Interviewer: The target is a bacterial DUF3052 domain-containing protein, possibly just one domain of it: MDPLIKKLNYKEQKLVAILGAPESFDPVVTTWRELADVDTHLKEDTRYDFLIAFARTAADIKQYASQLEGRLAEDAVFWIAYPKKSSKKYDSDISRDTGWQPIGELGMEGVRQVAIDEDWSALRFRSAKHIKSMKRDSRMALSKEGRKRTEKK

The starting design is a 68-residue minibinder: GPAPLVELSYADLRALFEAFIERQARLGKIKSHKQMLKDLQAEFGVDTSGLEDDPEMAAEVEAARRAQ

This is the structural model for those sequences.
């Protein structure tokens, strides 16, 4: 299996959605069509087990969040790809920390960050019900208490 | 048998790893990105796969390694 397709957590899904991909991604789409049916637009009455959407701006993320409501299968593999800060080709208001509120409003949280290529990173999202909350977990005390102790010294 | 690893949100996992990097830097124990993630997983029982291919986190570890 193509290393990038494997890195994106593709397994055996028979239908994948690849939305808004740049031309630089075309070779990957061609390879993916050997493994699955690929939709480049959302089809009516279809829920997707695998979806990657390429957002160039935070406004694009908001539009995808609206379009994707009810369109993801239970625990689908879901990625938003966005331009890296280092990209010379794209100027974006998205960062690993910025632009994600519309996805959070769908009840989803980021779980994995990867590099696609020199211009694109991607963040994978899952429904929050699949993710352990660390707010009450004593192990998370290290992340705050360690910093506080270090800063006081 | 091994206990299942805990999956955190990216934000929580990143916060935990950043605190771990700061502690290890104070102790002079910064290692490669891959080894730091293995050590984090071993100490806290968390799934670190969310950071394995994260170029920004790798750069943070390398900066800490050079500074120690």
């Amino acid at each position: 299996m193509d290393p990038l397709i494997k890195k994106l957590n593709y397994k055996e899904q028979k239908l994948v959605a690849i939305l808004g991909a740049p031309e630089s991604f075309d070779p990957v789409v061609t390879t993916w069509r050997e493994l699955a049916d690929v939709d480049t637009h959302l089809k009516e009455d279809t829920r997707y087990d695998f979806l990657i959407a390429f957002a160039r701006t935070a406004a694009d993320i908001k539009q995808y969040a609206s379009q994707l409501e009810g369109r993801l299968a239970e625990d689908a593999v879901f990625w938003i790809a966005y331009p890296k800060k280092s990209s010379k080709k794209y100027d974006s208001d998205i960062s690993r920390d910025t632009g994600w509120q519309p996805i959070g409003e769908l009840g989803m949280e980021g779980v994995r960050q990867v590099a696609i290529d020199e211009d694109w990173s991607a963040l994978r999202f899952r429904s929050a019900k699949h993710i352990k909350s660390m707010k009450r977990d004593s192990r998370m005390a290290l992340s705050k208490e360690g910093r506080k102790r270090t800063e006081k010294k | 048998g091994p206990a299942p690893l805990v999956e955190l949100s990216y934000a929580d996992l990143r916060a935990l790893f950043e605190a771990f990097i700061e502690r290890q830097a104070r102790l002079g124990k910064i290692k490669s990105h891959k080894q730091m993630l293995k050590d984090l997983q071993a100490e806290f029982g968390v799934d670190t796969s969310g950071l394995e291919d994260d170029p920004e986190m790798a750069a943070e570890v390398e900066a800490a390694r050079r500074a120690q």

How does it sit?

Designer: Nothing here has been made or tested, so structures and binding effects are all predictions. The binder's opening loop and first helix meet a target strand, with E7 pairing with target R126 and Y10 bonding to the backbone of target G110. A later loop, including binder D53 and D54, lies along target R112 to A115. Binder E56 and E60 form salt bridges with target R96.

Interviewer: The first trial is E18A, in the first helix, where the glutamate grazes target R96. Would you expect it to destabilise the complex?

Designer: Yes, the complex is likely destabilised, and the binder has no reliable placement. The glutamate may offset nearby positive charge even with little direct contact.

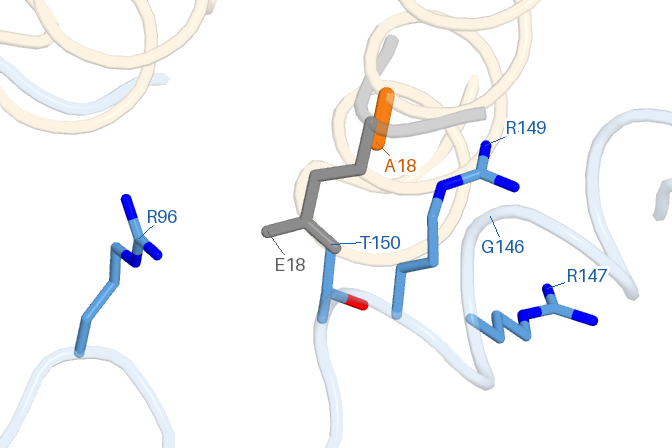
E18A with target R96, R147 and R149; close-ups show the old side chain in gray, the new in orange and target residues in blue. Only one of the repeated predictions is pictured each time, with dashes for its possible hydrogen bonds; the description keeps to bonds found in a majority of the models.

Interviewer: Binder R14 rests against target R96, despite their like charges, and forms a salt bridge with target D97. Does R14E leave the target bound more firmly?

Designer: No, far less firmly in the prediction, with the pose uncertain. An acid might suit R96, but it presumably repels D97.

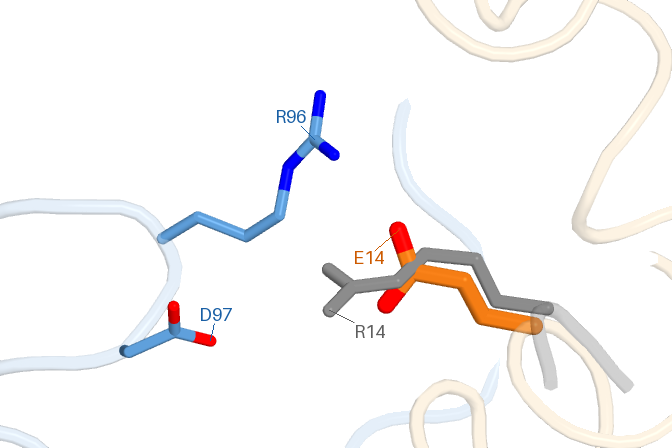
R14E with target R96 and D97.

Interviewer: R14K keeps the positive charge beside those same two residues. What's the binding outcome?

Designer: A large predicted reduction, again without a dependable pose. Charge alone seems insufficient. Arginine's flat guanidinium group can stack on another arginine while hydrogen bonding to an aspartate, which lysine cannot imitate.

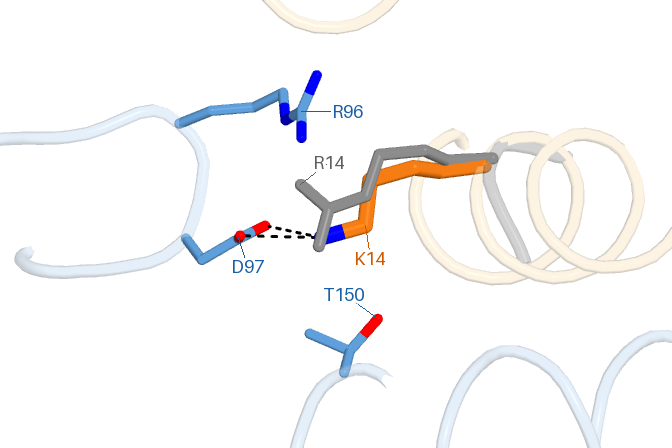
R14K with target R96, D97 and T150.

Interviewer: Binder E22, further along that helix, has no lasting contact with the target. Would you expect E22A to destabilise the complex?

Designer: No, stability likely stays about the same. The alanine touches target R149, and binder R14 picks up target T150, but these seem to add little. The starting design remains the running best.

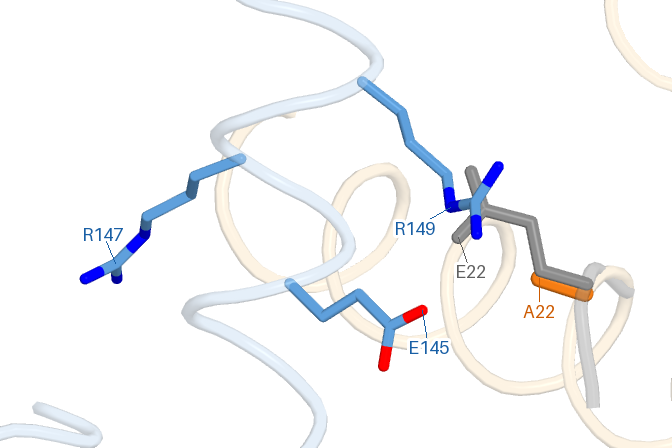
E22A with target E145, R147 and R149.

Interviewer: Binder D54, in the later loop, lies against target Q113. Is the target held more firmly with D54H?

Designer: No, the modelled hold is much weaker, and the placement is unclear. A small acid may suit this arginine-rich surface, or shape the loop, better than a bulkier, mostly neutral ring.

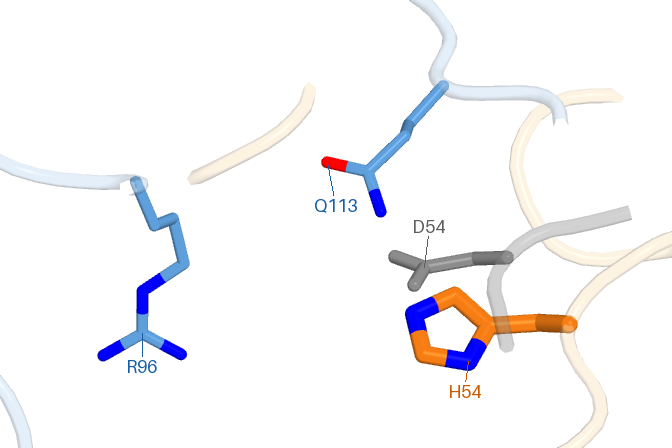
D54H with target R96 and Q113.

Interviewer: E18K puts a positive charge where the glutamate brushes target R96. What does that do to binding?

Designer: It brings a large predicted reduction, with no trustworthy pose. Removing the charge hurts and reversing it hurts more, which suggests an electrostatic role for E18.

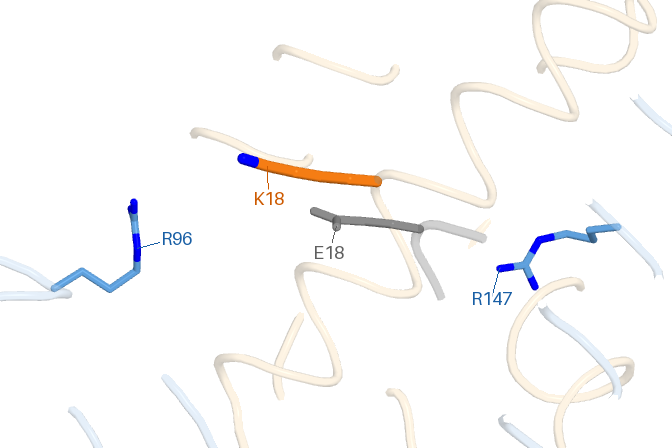
E18K with target R96 and R147.

Interviewer: Besides its backbone bond, binder Y10 nestles against target G110, V111, Q113 and L123. Would Y10F destabilise the complex?

Designer: Yes, likely by a lot, and the pose becomes doubtful. Only the hydroxyl is removed, so I infer that it matters, although the starting contacts show no hydrogen bond for it.

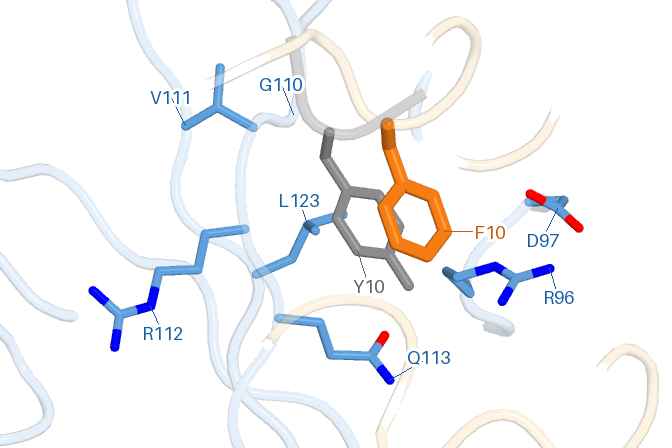
Y10F with target G110, V111, Q113 and L123.

Interviewer: Binder A15, in the first helix, only skims target S143 and R147. I'm curious whether A15Y gives a firmer hold than the running best.

Designer: Yes, it is predicted to bind more firmly, and it becomes the running best. The tyrosine itself just brushes target M134, R147 and T150. However, binder Y10 gains contact with target R112 and a hydrogen bond to target Q113, while binder D12 bonds to the backbone of target M134. The benefit may come from better seating of these neighbours.

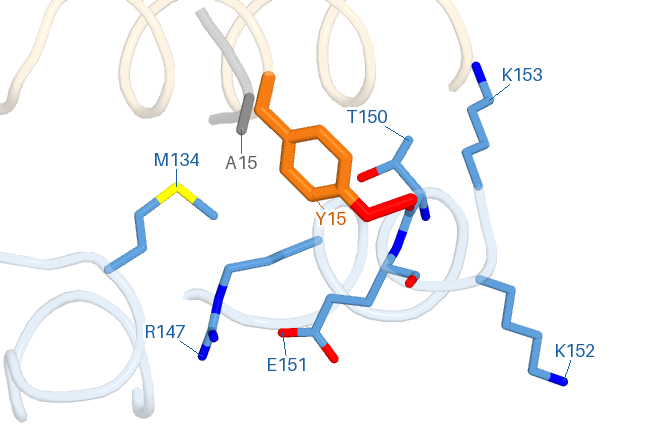
A15Y with target M134, R147 and T150.

Interviewer: The next trial combines R26V, E43F and E60S. Binder R26 sits near the like-charged target R149, E43 in the second helix has no regular partner, and E60 in the third pairs with target R96. What's the binding outcome?

Designer: A predicted reduction. F43 reaches target L142, but V26 and S60 make no lasting contact, and binder P55 loses target V114. The new hydrophobic contact apparently cannot offset the other changes, though no single edit can be blamed.

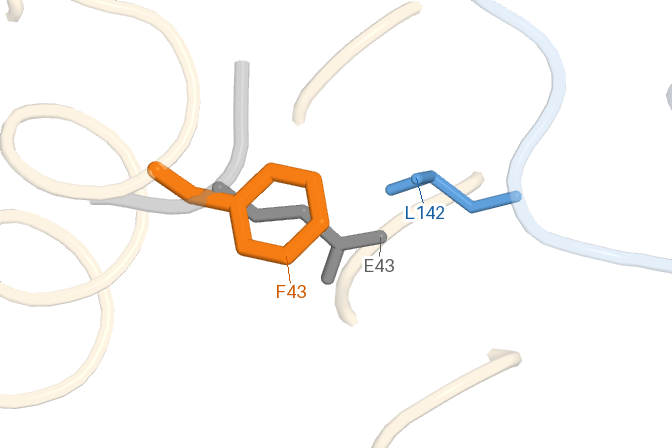
E43F with target L142.

Interviewer: Now take S9T, Y15R and F44S together. Binder S9 lies against target E109, Y15 has those light contacts, and F44 has no consistent contact in the running best. Would you expect destabilisation?

Designer: No, the complex is likely stabilised, and all three are carried forward. T9 still touches target E109, while R15 and S44 have no steady partners. Binder V6 and D12 stop resting on target K132 and M134, respectively. The contacts don't explain the gain, and I can't assign it to one edit.

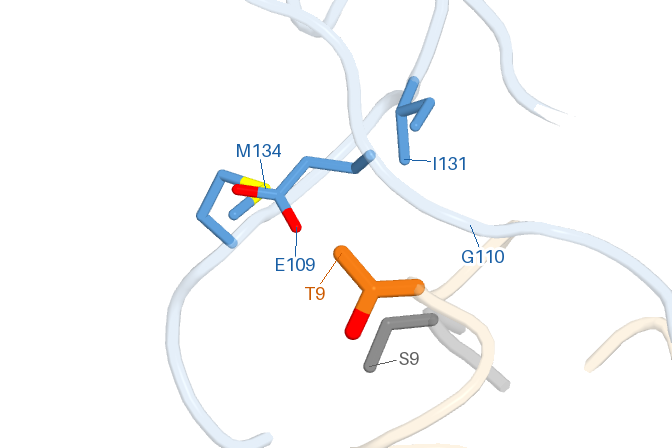
S9T with target E109, G110, I131 and M134.

Interviewer: What about P4E, E7Y and R14Q? Binder P4 has no fixed partner, E7 pairs with target R126 and touches I131, and R14 still meets target R96 and D97. Is the target bound more firmly?

Designer: No, far less firmly by prediction, and no convincing pose emerges. Two salt-bridging side chains go at once. That is a plausible cause, consistent with the other R14 edits, but the effects can't be separated.

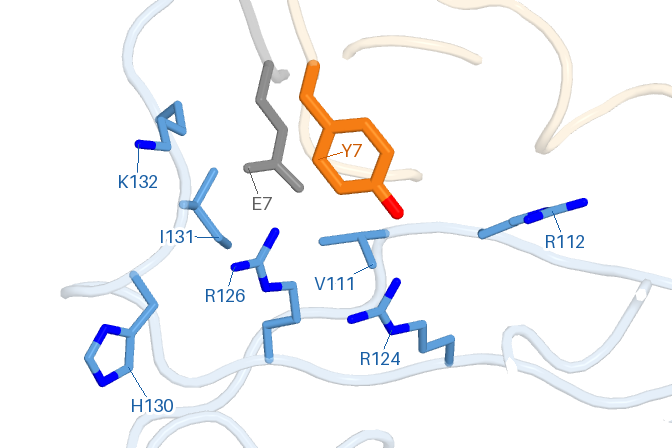
E7Y with target R112, R124, R126 and I131.

Interviewer: Binder R23, in the first helix, rests on target G146. What's the outcome of R23F?

Designer: A reduction in predicted binding. The phenylalanine keeps no regular contact. Perhaps a flexible, charged chain suits this spot better than a rigid ring.

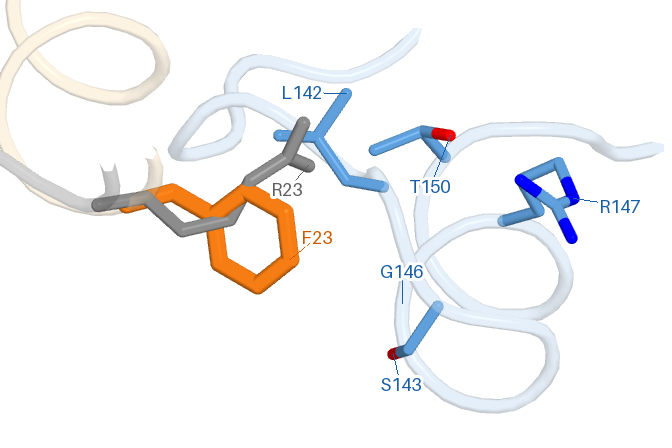
R23F with target S143, G146 and R147.

Interviewer: Binder Y10 now lies along target G110 to Q113 and against L123, with hydrogen bonds to G110 and Q113. Would Y10H destabilise the complex?

Designer: Yes, probably severely, leaving the placement unresolved. Histidine is aromatic and polar, but shorter. Taken with Y10F, this suggests the site needs both tyrosine's reach and its polar tip.

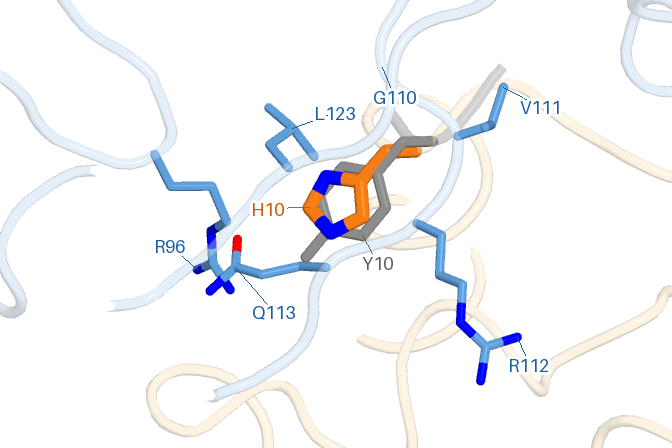
Y10H with target G110, V111, R112, Q113 and L123.

Interviewer: E60I replaces the third-helix glutamate that pairs with target R96. Does it hold the target more firmly than the running best?

Designer: Yes, more firmly as modelled, so it becomes the running best. The isoleucine has no lasting target contact, but the binder shifts. Binder V6 regains target K132, and E7 gains contact with target V111 and a salt bridge to R112. Binder Y10 loses its packing on target G110 and L123 and its hydrogen bond to Q113. Giving up one salt bridge may permit a better overall fit. It also suggests that losing that bridge need not explain the result of the trial containing E60S.

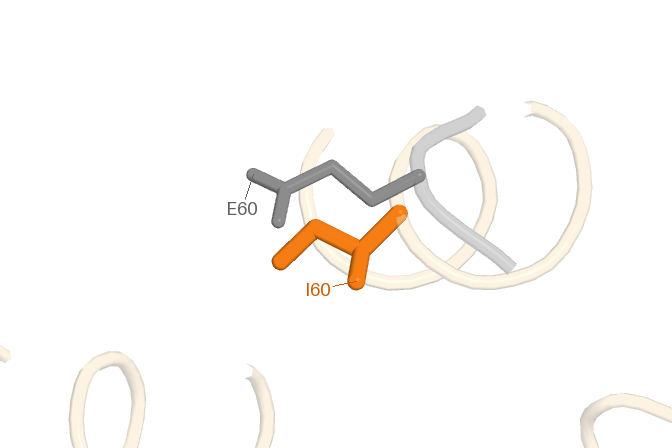
E60I with the old binder overlaid on the new pose and no target residue near enough to draw.

Interviewer: Then come L8Y, D47E and S49D, all in loops. Binder L8 sits against target K132 and M134. D47 and S49 both make hydrogen bonds involving backbone with target R112, and D47 adds a salt bridge. What happens to binding?

Designer: A large reduction is predicted, and the pose moves. Y8 only grazes target V111 and S133, E47 has no steady partner, and D49 hardly reaches R112. Binder D54 and E56 also lose their packing on target Q113 and R96, respectively. Fit seems to matter more than added negative charge, though the edits aren't tested separately.

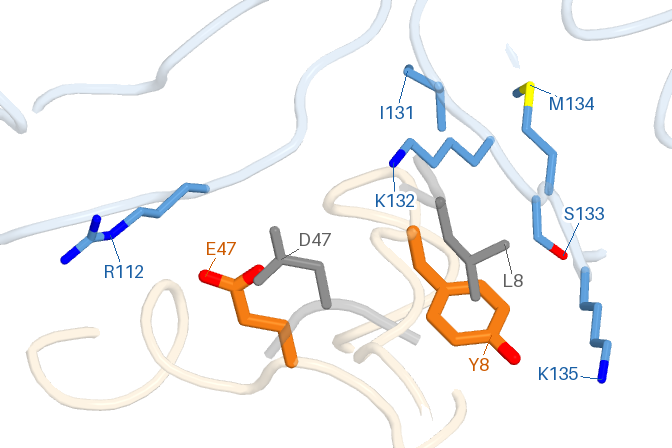
L8Y and D47E with target R112, K132, S133 and M134.

Interviewer: Consider E7R, Y10R and E56D. Binder E7 now forms salt bridges with target R112, R124 and R126. Y10 touches target R96 and V111 to Q113, and bonds to G110. E56 pairs with target R96 and hydrogen bonds to Q113. Would you expect these edits to destabilise the complex?

Designer: Yes, likely greatly, and there is no credible pose. R7 would face three arginines, R10 would add more positive charge, and the shorter D56 might not reach its partners. Any of these could contribute.

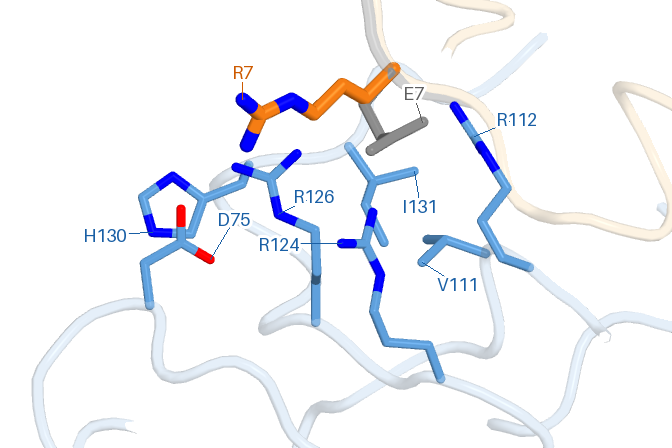
E7R overlaid on the earlier design's pose, with target R112, R124 and R126.

Interviewer: Which design is best overall?

Designer: The one from the E60I trial, which carries S9T, A15R, F44S and E60I relative to the start. Its predicted binding is far better than the starting design's, and its interface is modelled with confidence.

Its sequence is: GPAPLVELTYADLRRLFEAFIERQARLGKIKSHKQMLKDLQAESGVDTSGLEDDPEMAAIVEAARRAQ

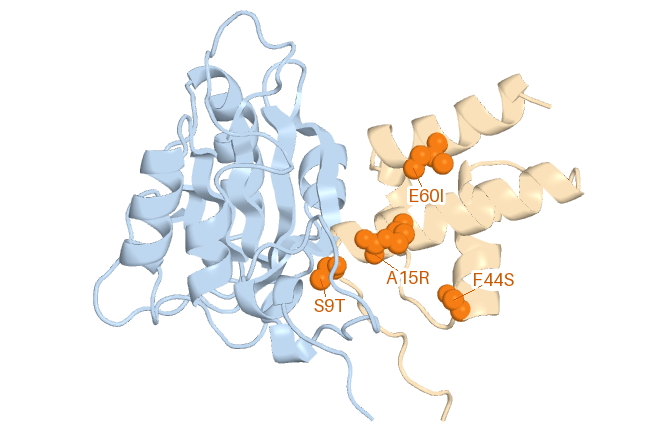
The final complex, with the target in pale blue, the binder in pale orange and side chains that differ from the start as orange spheres.

Interviewer: So what does this target want from a binder?

Designer: The predictions favor acids placed precisely against its arginines: binder E7 among target R112, R124 and R126, D47 at R112, and E56 at R96. They also favor leucine at binder position 8, against target K132 and M134, and a small residue at 49. That evidence comes from contacts and combined edits.

Single edits support tyrosine at binder position 10 along the target strand, aspartate at 54 beside target Q113, glutamate at 18, and arginine at 14 and 23, although the final contacts don't explain those last three. Positions 15, 22 and 60 are more tolerant, and isoleucine is favored over glutamate at 60.

The predictions argue against adding positive charge beside the target's arginines, and against assuming that a similar side chain, such as lysine at 14 or phenylalanine at 10, will do the same job.